# Editing an antibody against acireductone dioxygenase

The target is acireductone dioxygenase (Fe(2+)-requiring) from Ridgeia piscesae.

Target sequence: MVRAWYLEPTGDNDLSVSVPGDEQLLNQEEVTTTTGVRIYHITISRNPNDPVLHKLKQDIGIRYEDVIVIKEGKPEYRNQVRVFGTEHLHPDDEIRWLETGVTYYDVRTLDDGWVRLELSKGDLIVLPAGLYHRLVLAPGKTYLKMRRYFASESRWAGHRRPADDHPARRKYLAAMGPEVAVEGMRTDHAYRRLH

Starting antibody Fv: VH: QVQLVQSGAEVKKPGSSVKVSCKASGGSSSRRHISWVRQAPGQGLEWMGGIIINIGIANYAQKFQGRVTITADESTSTAYMELSSLRSEDTAVYYCARRSSSPERYGLGVWGQGTTVTVSS VL: QSVLTQPPSVSEAPRQRVTISCSGSSSILEKHPVNWYQQLPGKAPKLLIYYNNKRASGVSDRFSGSKSGTSASLAISGLQSEDEADYYCAATELRFYPSVFGGGTQLTVL

A model of the two together, with the target as the first chain:
Amino acid sequence: MVRAWYLEPTGDNDLSVSVPGDEQLLNQEEVTTTTGVRIYHITISRNPNDPVLHKLKQDIGIRYEDVIVIKEGKPEYRNQVRVFGTEHLHPDDEIRWLETGVTYYDVRTLDDGWVRLELSKGDLIVLPAGLYHRLVLAPGKTYLKMRRYFASESRWAGHRRPADDHPARRKYLAAMGPEVAVEGMRTDHAYRRLH
Amino acid sequence: QVQLVQSGAEVKKPGSSVKVSCKASGGSSSRRHISWVRQAPGQGLEWMGGIIINIGIANYAQKFQGRVTITADESTSTAYMELSSLRSEDTAVYYCARRSSSPERYGLGVWGQGTTVTVSS
Amino acid sequence: QSVLTQPPSVSEAPRQRVTISCSGSSSILEKHPVNWYQQLPGKAPKLLIYYNNKRASGVSDRFSGSKSGTSASLAISGLQSEDEADYYCAATELRFYPSVFGGGTQLTVL
């Protein structure tokens, strides 16, 4: 089951890396509302026809998949950790499904905070297009195996931040705007960079 | 520890404008949001609007749309609220506020000292 | 008329328990977390309860919050004279933090 919490500053430019107490854990609704990330748990199986996964693939228009393995001792390890750990966005919604290990995904909030998502075996997230994020190995965890699903063959590369002018970023910010106004909660927005 | 320090009290004539500043200082904060809340004498709290400083998105309560402009200077960590076409009913204490750090998220846990604006003819 | 309705005043004796209600439409209270603020005379508001029922750091366990349907409540047990203040409920949106405040409740400890 995915656990989630805000990364809070502990000093100048430092962030806490310790797992917080239960009071600081975010529920699934908080994560999805503030970041757009959708959270699922799908048991790993040799038969990949899980109906929830199938529906997600259809709705997103998934056409490509791969498996990444990060393992200490492989020649590509340090470069993988550095590259995946660099904050970026993708132009399309993407699925991440953790097959083995424990890892972190850090995702940005609109006010430029970080939400840390802890994934374990069977946890699945949908990262919306235009969301800034990074993959971070959990402390002492130097092995993971993860399935990734894509709508387009982008060479699996993201757009490193800053990418604020990217059309996917603009679309993300527009979609994350306020919900339909209700009495007493109605607001008008002045967007400098949207439209 | 983040502190919010507001500009000083103002006395204004009807029909004029007022601009109140709110500077965030001290401590480290990863959150770049400021809300503005006012309180007329003997009255309750009233949210006016807010801004997400790093992306420049401001939003306003419907009651104040067209009269309030909220801006920010990211380099100085300062937000501004300008209220135009002032009336005597705009006499109030004006507060800026920011959300707390986790776990107290979505609450306005850090408040400025308040700025008294008096509108009189 | 206020979207969130609170009684204008409540009073209760020392050491007793008081409850302050906050009611509104289902489209507001079911969809949005509720916070509670204490405002002592001449002071800025102070966050007491966040996300319906969670106490802010440093807030006594004499304060508790709850939310059900179209109603939210703040309860204060073991009343003390220092609890005399105005209390506000507020519904908030998670992304942009727009808030609607209730009209406030003046608590008197008799």
């Amino acid at each position: 089951m995915v656990r989630a919490w805000y990364l809070e500053p502990t000093g100048d430019n430092d962030l806490s890396v310790s797992v917080p107490g239960d009071e600081q854990l975010l529920n699934q609704e908080e994560v999805t509302t503030t970041t757009g990330v959708r959270i699922y748990h799908i048991t790993i199986s040799r038969n990949p026809n899980d109906p929830v996964l199938h529906k997600l693939k259809q709705d997103i228009g998934i056409r490509y998949e791969d498996v990444i393995v990060i393992k200490e001792g492989k020649p590509e390890y340090r470069n993988q950790v550095r590259v995946f750990g660099t904050e970026h966005l993708h132009p399309d919604d993407e699925i991440r499904w953790l097959e083995t290990g424990v890892t972190y995904y850090d995702v940005r909030t609109l006010d430029d905070g970080w939400v840390r998502l802890e994934l374990s075996k069977g946890d699945l997230i949908v990262l919306p297009a235009g969301l800034y994020h990074r993959l971070v190995l959990a402390p002492g965890k130097t092995y993971l195996k993860m399935r990734r699903y894509f709508a387009s063959e982008s060479r699996w590369a993201g757009h490193r931040r800053p990418a604020d002018d990217h059309p996917a970023r603009r679309k993300y910010l527009a979609a994350m705007g306020p919900e339909v106004a209700v009495e007493g909660m109605r607001t008008d927005h002045a967007y400098r960079r949207l439209h | 520890q983040v502190q919010l320090v507001q500009s000083g009290a103002e006395v204004k004539k009807p029909g004029s404008s007022v601009k109140v500043s709110c500077k965030a200082s001290g401590g480290s904060s990863s959150r770049r949001h400021i809300s503005w809340v006012r309180q007329a004498p003997g009255q309750g709290l009233e949210w006016m609007g807010g801004i997400i400083i790093n992306i420049g998105i401001a939003n306003y309560a419907q009651k104040f749309q067209g009269r309030v402009t909220i801006t920010a200077d990211e380099s100085t960590s300062t937000a501004y609220m300008e209220l135009s076409s002032l009336r005597s009913e705009d006499t109030a204490v004006y507060y800026c506020a920011r959300r707390s750090s986790s776990p107290e998220r979505y609450g306005l846990g850090v408040w400025g000292q308040g700025t008294t604006v008096t509108v009189s003819s | 008329q206020s979207v969130l309705t609170q009684p204008p005043s409540v009073s209760e004796a020392p050491r007793q328990r008081v409850t302050i209600s906050c009611s509104g439409s289902s489209s507001i209270l079911e969809k949005h977390p509720v916070n509670w603020y204490q405002q002592l005379p001449g002071k800025a508001p102070k966050l007491l309860i966040y996300y319906n029922n969670k106490r802010a750091s440093g807030v006594s366990d004499r304060f508790s919050g709850s939310k059900s349907g179209t109603s939210a409540s703040l309860a204060i047990s073991g009343l003390q004279s220092e609890d005399e203040a105005d209390y506000y409920c507020a519904a908030t949106e998670l992304r942009f933090y727009p808030s609607v405040f209730g009209g406030g409740t003046q608590l008197t400890v008799l």

Every structure and outcome here is a computed prediction, with nothing measured in a laboratory.

## CDR-H3 and the surrounding loops

H:Ser102 (H: and L: mark the sequentially numbered heavy and light chains; unprefixed residues are the target's) rests against Tyr6 and Glu8, while H:Pro103 touches Gln24. Would the antibody bind better or worse after H:Ser102Gly and H:Pro103Phe? Neither: predicted binding is similar, and the parent sequence stays. Glycine keeps the backbone hydrogen bond to Glu8 but gives up side-chain contact, while phenylalanine reaches both Glu8 and Gln24. The loss and gain may cancel.

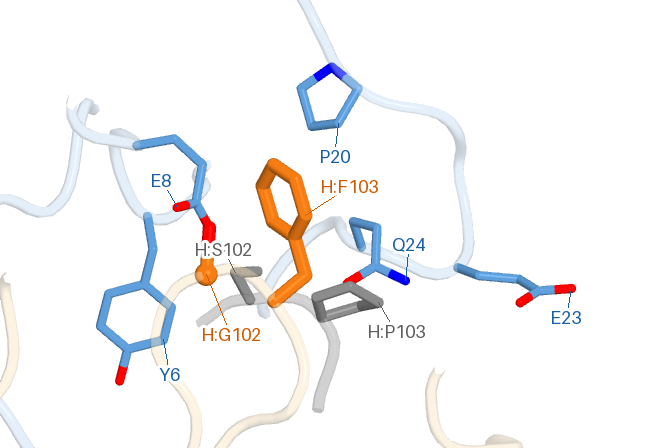
H:Ser102Gly and H:Pro103Phe near Tyr6, Glu8 and Gln24, with old side chains gray, new ones orange and target residues blue. Here and below, any dashes link polar atoms that lie close in one sampled model; some don't hold up in repeat predictions, and the text doesn't count them.

H:Ile52 lies against Leu110 and Asp111. L:Arg95 touches Thr33 and hydrogen-bonds to the backbone of Met176 and Gly177. Is the design with H:Ile52Leu and L:Arg95Glu a stronger or weaker binder than its parent? Far weaker, by prediction, with no reliable placement on the target. Glutamate cannot donate arginine's hydrogen bonds and probably suits this acidic surface badly, though the reshaped side chain at H:52 may contribute.

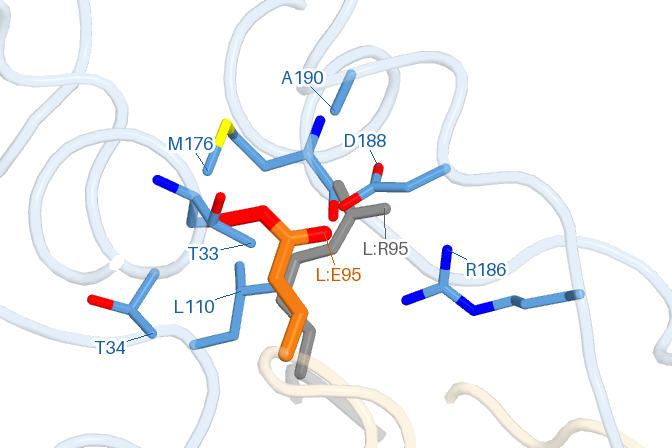
L:Arg95Glu near Thr33, Thr34 and Met176.

H:Arg105 forms a salt bridge with Glu30, contacts Tyr6 and Leu26, and hydrogen-bonds to the backbone of Glu23 and Leu25. L:Ser27 only grazes Val182. Does a design with H:Arg105Asn and L:Ser27Arg hold on more tightly? Seemingly not; its predicted grip loosens greatly, and the model cannot place it with confidence. Short, neutral asparagine is the likelier cause, since it lacks both the reach and the charge behind those contacts.

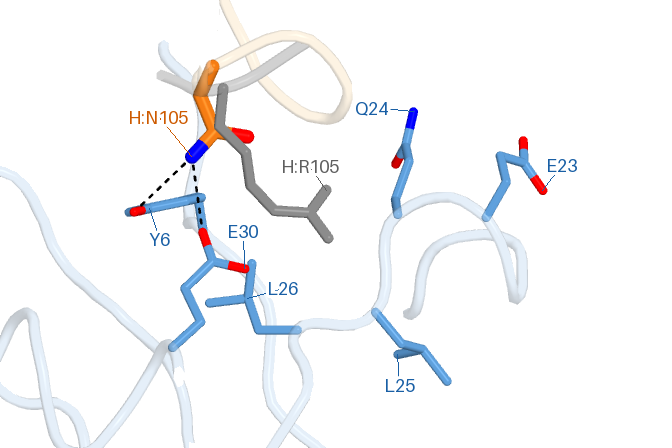
H:Arg105Asn near Tyr6, Glu23, Leu25, Leu26 and Glu30.

H:Pro103 still touches just Gln24, and L:His32 sits against Met185. In what direction, if any, would H:Pro103Arg and L:His32Tyr move binding? Upward, the model predicts, and this design becomes the parent sequence. The arginine hydrogen-bonds to the Tyr6 backbone, bonds to Glu8 through its own backbone, and reaches Pro20. The tyrosine stays on Met185, and H:Arg99 takes over a salt bridge to Asp111 from H:Arg31. The arginine's added contacts plausibly help, but neither edit is tested alone.

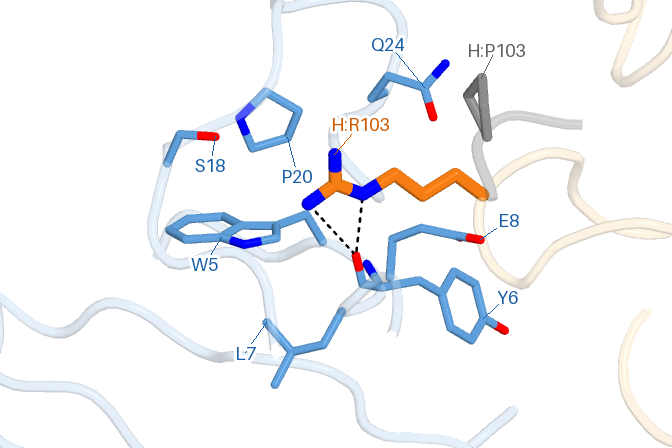
H:Pro103Arg near Tyr6, Glu8, Pro20 and Gln24, with the old binder laid onto the new pose.

## CDR-L3 and the heavy-chain loops

In this parent, L:Arg95 hydrogen-bonds to the backbone of Thr33 and Met176 and pairs with Glu179, while L:Lys31 brushes Val182. True or false: L:Lys31Trp with L:Arg95Gln strengthens binding. False; predicted binding gets much weaker. The antibody shifts, and tryptophan meets Arg192. Glutamine keeps the Met176 bond and touches Leu110, but loses Thr33 and the salt bridge, suggesting that a neutral hydrogen-bond donor replaces only part of what arginine does.

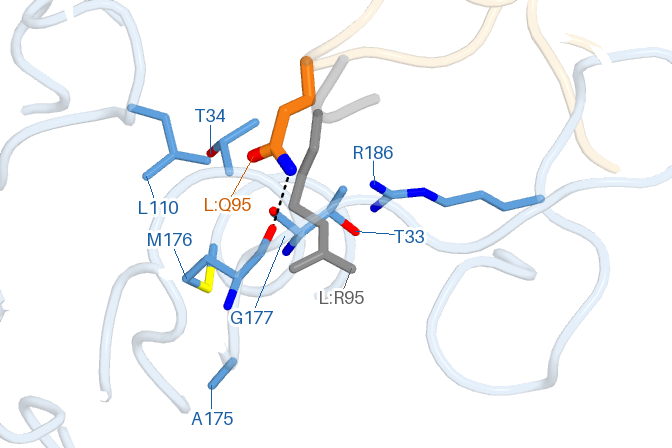
L:Arg95Gln near Thr33, Leu110 and Met176.

L:Phe96 nestles among Leu110, Met176, Gly177 and Pro178, whereas H:His33 hardly reaches Asp111. How do H:His33Ser and L:Phe96Gly look for binding? Poor; computed binding deteriorates sharply. Glycine makes no lasting contact, serine remains marginal, and H:Ile55 lets go of Leu110. The missing phenyl ring is a tempting explanation, but histidine might also support the neighboring loops, and this pair cannot separate the two.

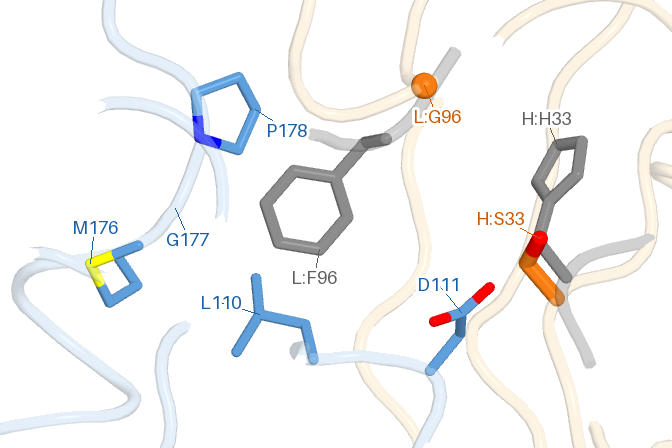
L:Phe96Gly and H:His33Ser near Leu110, Asp111, Met176 and Pro178.

L:Arg95 and L:Phe96 together cover the stretch from Met176 to Glu179. Would the antibody bind better or worse after L:Arg95Tyr and L:Phe96Gln? Much worse, apparently: the prediction finds no dependable docking. The pair removes a positive charge and puts a polar amide into a greasy patch, and either could be costly.

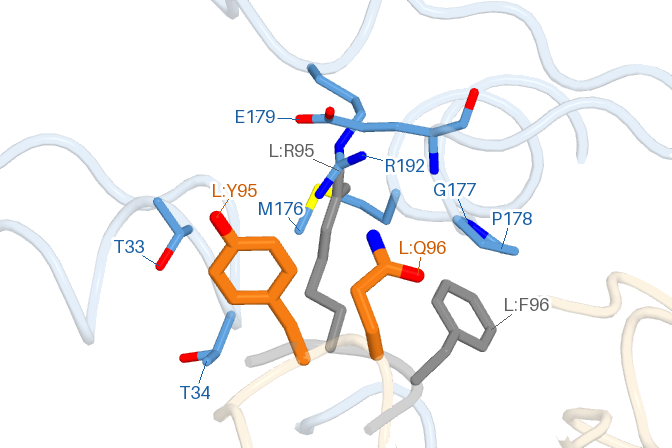
L:Arg95Tyr and L:Phe96Gln near Thr33, Met176, Pro178 and Glu179.

H:Ser102 touches Tyr6, and H:Arg105 holds Glu30 and the Gln24 backbone while leaning on Tyr6 and Leu26. Is the design with H:Ser102Gln and H:Arg105Tyr a stronger or weaker binder? Far weaker, as modelled. Glutamine keeps Tyr6 and adds a backbone bond to Glu8. Tyrosine retains the Tyr6 and Leu26 contacts but neither polar link, so bulk alone appears insufficient at H:105.

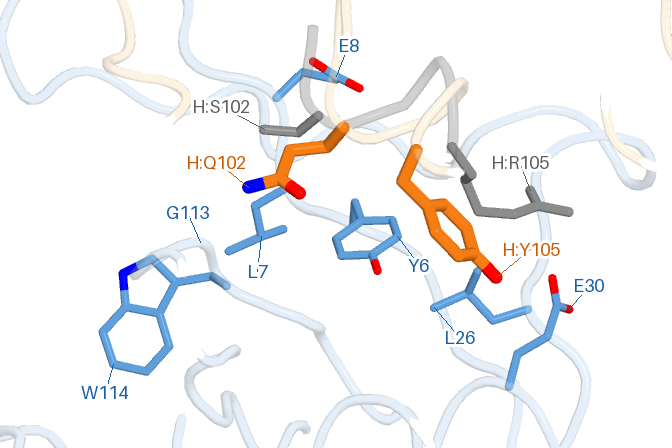
H:Arg105Tyr and H:Ser102Gln near Tyr6, Glu8, Leu26 and Glu30.

## CDR-H2 and its partners across the interface

H:Ile55 sits against Leu110 and Leu173, and H:Ile57 against Tyr191. Does a design with H:Ile55Trp and H:Ile57Leu hold on more tightly? Seemingly not; its predicted grip loosens. Tryptophan trades its hydrophobic partners for Asp164 and a hydrogen bond to the Leu110 backbone, a bond that H:Asn54 loses. Leucine only skims Ala190 and Arg192. The large ring may fit poorly where a compact aliphatic side chain meets two leucines.

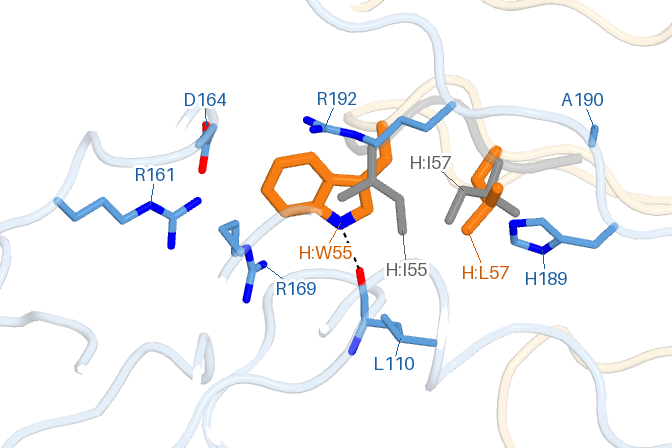
H:Ile55Trp and H:Ile57Leu near Leu110, Asp164, Ala190 and Arg192.

Across the interface from H:Ile57 and its partner Tyr191, L:Leu94 contacts Glu30 and Thr33. In what direction, if any, would H:Ile57Asn and L:Leu94Asn move binding? Steeply downward in the prediction, which yields no trustworthy complex. Both edits replace a hydrophobic side chain with a polar one that is harder to bury, a likely cost at either site.

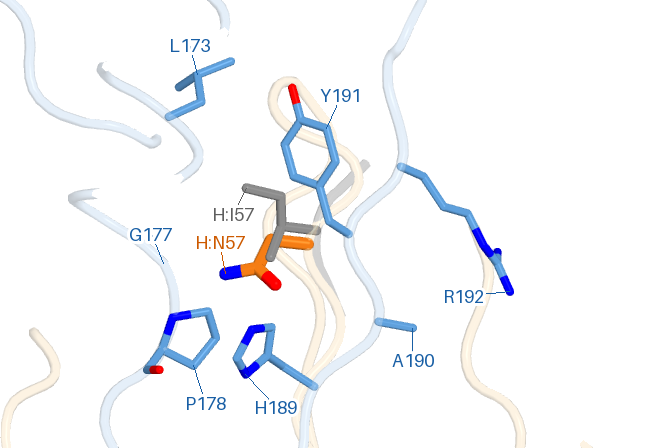
H:Ile57Asn near Leu173, Ala190 and Tyr191, with the variant laid onto the earlier design's pose.

H:Ala58 shares a backbone hydrogen bond with Ala190, H:Arg99 pairs with Asp111, H:Arg105 pairs with Glu30, and L:Ile28 touches Val182 and Glu183. True or false: H:Ala58Val, H:Arg99Asp, H:Arg105Pro and L:Ile28Phe together strengthen binding. False; predicted binding gets far weaker, and the antibody's position becomes uncertain. Two salt bridges are removed and a negative charge would face Asp111. That could suffice, though four simultaneous edits obscure the cause.

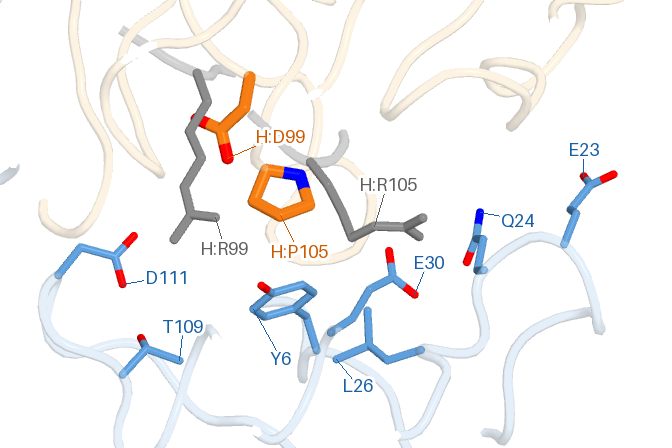
H:Arg105Pro and H:Arg99Asp near Tyr6, Glu30 and Asp111.

H:Ser30 has no consistent partner, H:Arg32 grazes Asp111, H:Ile57 rests on Tyr191, and L:Phe96 lies between Leu110 and Pro178. How do H:Ser30Gly, H:Arg32Lys, H:Ile57Met and L:Phe96Gly look for binding? Promising: predicted binding improves, and all four enter the parent sequence. Lysine forms a salt bridge with Asp112, methionine reaches Gly177, and the glycines contribute little contact. L:Arg95 gains a bond to the Ala175 backbone, while heavy-chain bonds to Ala190 and Arg192 disappear. The phenyl ring is evidently dispensable here, so its earlier removal may have suffered from the accompanying H:His33Ser, or from lacking these companions.

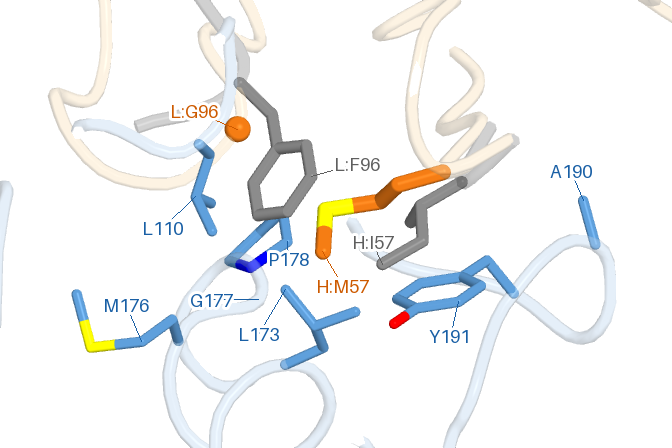
H:Ile57Met and L:Phe96Gly near Leu110, Gly177, Pro178 and Tyr191.

Now H:Gly30 touches nothing steadily, H:Lys32 holds Asp112, H:Met57 meets Gly177, and L:Pro98 meets Pro178. Would the antibody bind better or worse after the reversions H:Gly30Ser, H:Lys32Arg and H:Met57Ile, plus L:Pro98Val? Neither; it is expected to be similar, and the parent stays. Arginine touches Asp111 without a salt bridge, isoleucine makes only faint contact, and valine spreads over Pro178, Met185 and Thr187. Either valine compensates, or the three heavy-chain edits matter less than their contacts suggest.

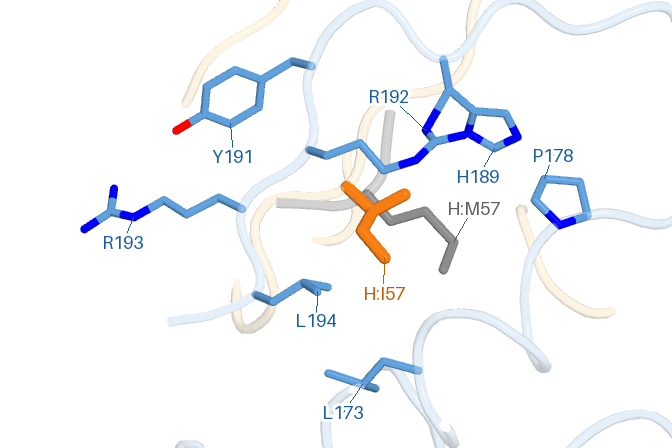
H:Met57Ile near Leu173, His189 and Tyr191.

The parent keeps H:Lys32 on Asp112 and H:Met57 on Gly177, with H:Arg103 against Gln24 and L:Leu29 making no regular contact. Is the design with H:Lys32Asn, H:Met57Arg, H:Arg103Tyr and L:Leu29Ile a stronger or weaker binder? Weaker, the model predicts. The new arginine hydrogen-bonds to Tyr191 and the Leu173 backbone, and tyrosine touches Glu8 and Gln24. However, the antibody shifts, the Asp112 salt bridge goes, and H:Ile55 leaves Leu110. These losses may outweigh the new bonds.

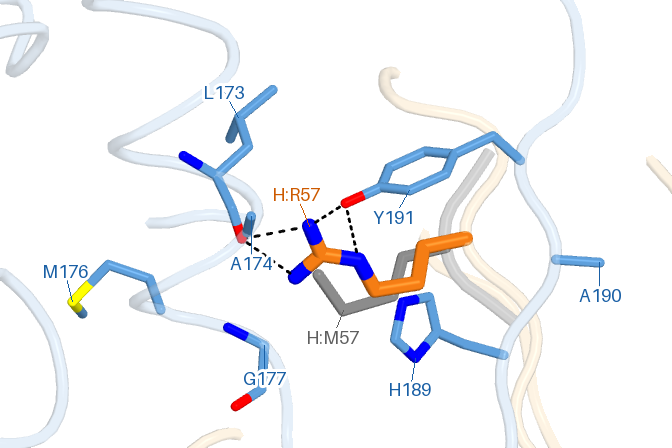
H:Met57Arg near Leu173, Gly177 and Tyr191.

## The loops facing the target's N-terminal region

L:Tyr51 leans on Glu30, while L:Arg95 contacts Thr33 and Met176 and bonds to the Ala175 backbone. Does a design with L:Tyr51Pro and L:Arg95Phe hold on more tightly? Seemingly not; its predicted grip loosens drastically, with no credible arrangement emerging. Phenylalanine's side chain cannot hydrogen-bond, which fits the other replacements at L:95, but proline could also distort CDR-L2.

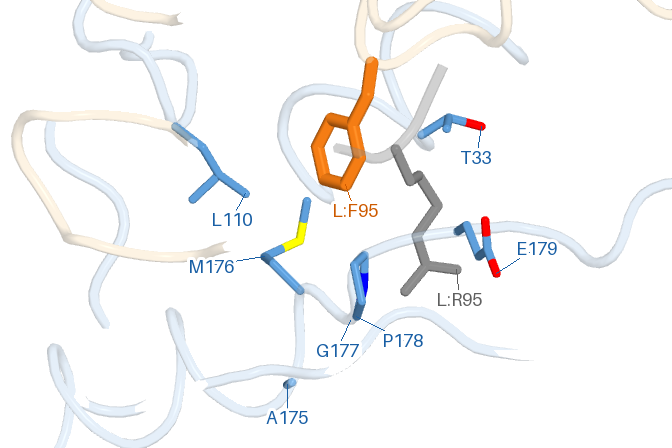
L:Arg95Phe near Thr33, Ala175 and Met176.

H:Ser102 touches Tyr6 and bonds to Glu8 through its backbone, and H:Arg103 lies against Gln24. In what direction, if any, would H:Ser102Tyr and H:Arg103His move binding? Upward, by prediction, and both edits are kept. The antibody shifts, and tyrosine spans Tyr6, Glu8, Pro9 and Gly113 while hydrogen-bonding to the Asp111 backbone. Histidine keeps Gln24 and adds contact and a backbone bond with Glu8. The tyrosine ring probably helps by linking two target segments that serine is too small to bridge, although histidine may share the credit.

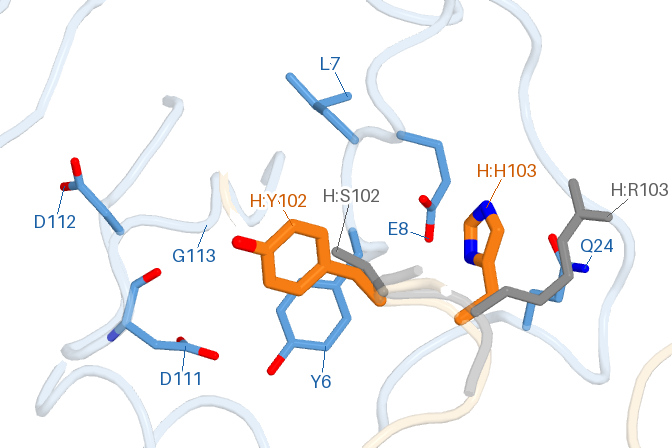
H:Ser102Tyr and H:Arg103His near Tyr6, Glu8, Gln24, Asp111 and Gly113.

## What this target wants

That design is the best overall, with a confidently modelled interface and far better predicted binding than the start. It carries H:Ser30Gly, H:Arg32Lys, H:Ile57Met, H:Ser102Tyr, H:Pro103His, L:His32Tyr and L:Phe96Gly.

Final sequence: VH: QVQLVQSGAEVKKPGSSVKVSCKASGGSSGRKHISWVRQAPGQGLEWMGGIIINIGMANYAQKFQGRVTITADESTSTAYMELSSLRSEDTAVYYCARRSSYHERYGLGVWGQGTTVTVSS VL: QSVLTQPPSVSEAPRQRVTISCSGSSSILEKYPVNWYQQLPGKAPKLLIYYNNKRASGVSDRFSGSKSGTSASLAISGLQSEDEADYYCAATELRGYPSVFGGGTQLTVL

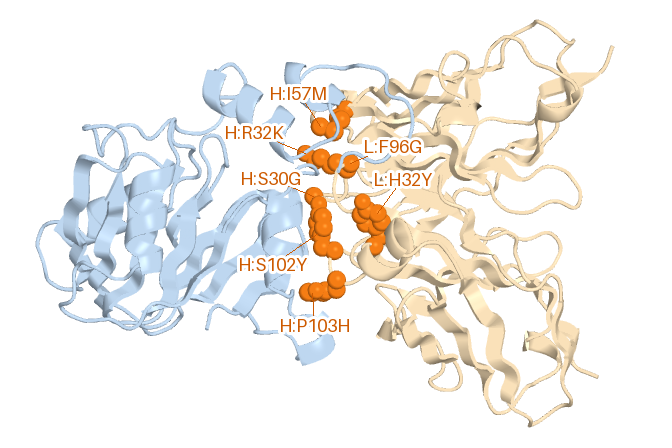
The whole final complex, with the target pale blue, the binder pale orange and side chains that differ from the start as orange spheres.

The predictions favor positive side chains facing the target's acidic residues: H:Arg31 at Glu8, H:Lys32 at Asp112, H:Arg99 at Asp111 and H:Arg105 at Glu30. The case is strongest for H:Arg105 and for L:Arg95, which bonds to the backbone around Ala175 and Met176. Every design replacing either is predicted to bind far worse, though each also carries other edits.

They also favor aliphatic side chains at H:52, H:55 and H:57 around Leu110, Leu173 and Gly177, and at L:94 beside Thr33. Tyrosine suits H:102, between Glu8 and Asp111, and the unedited H:Tyr106 supplies hydrogen bonds to Tyr6 and Glu30. H:103 accepts varied side chains, and L:96 can shrink to glycine in some settings.

On these predictions, avoid adding negative charge opposite the acidic patches, exchanging the two key arginines for neutral or aromatic residues, or putting bulky rings or small polar side chains where the aliphatic ones sit.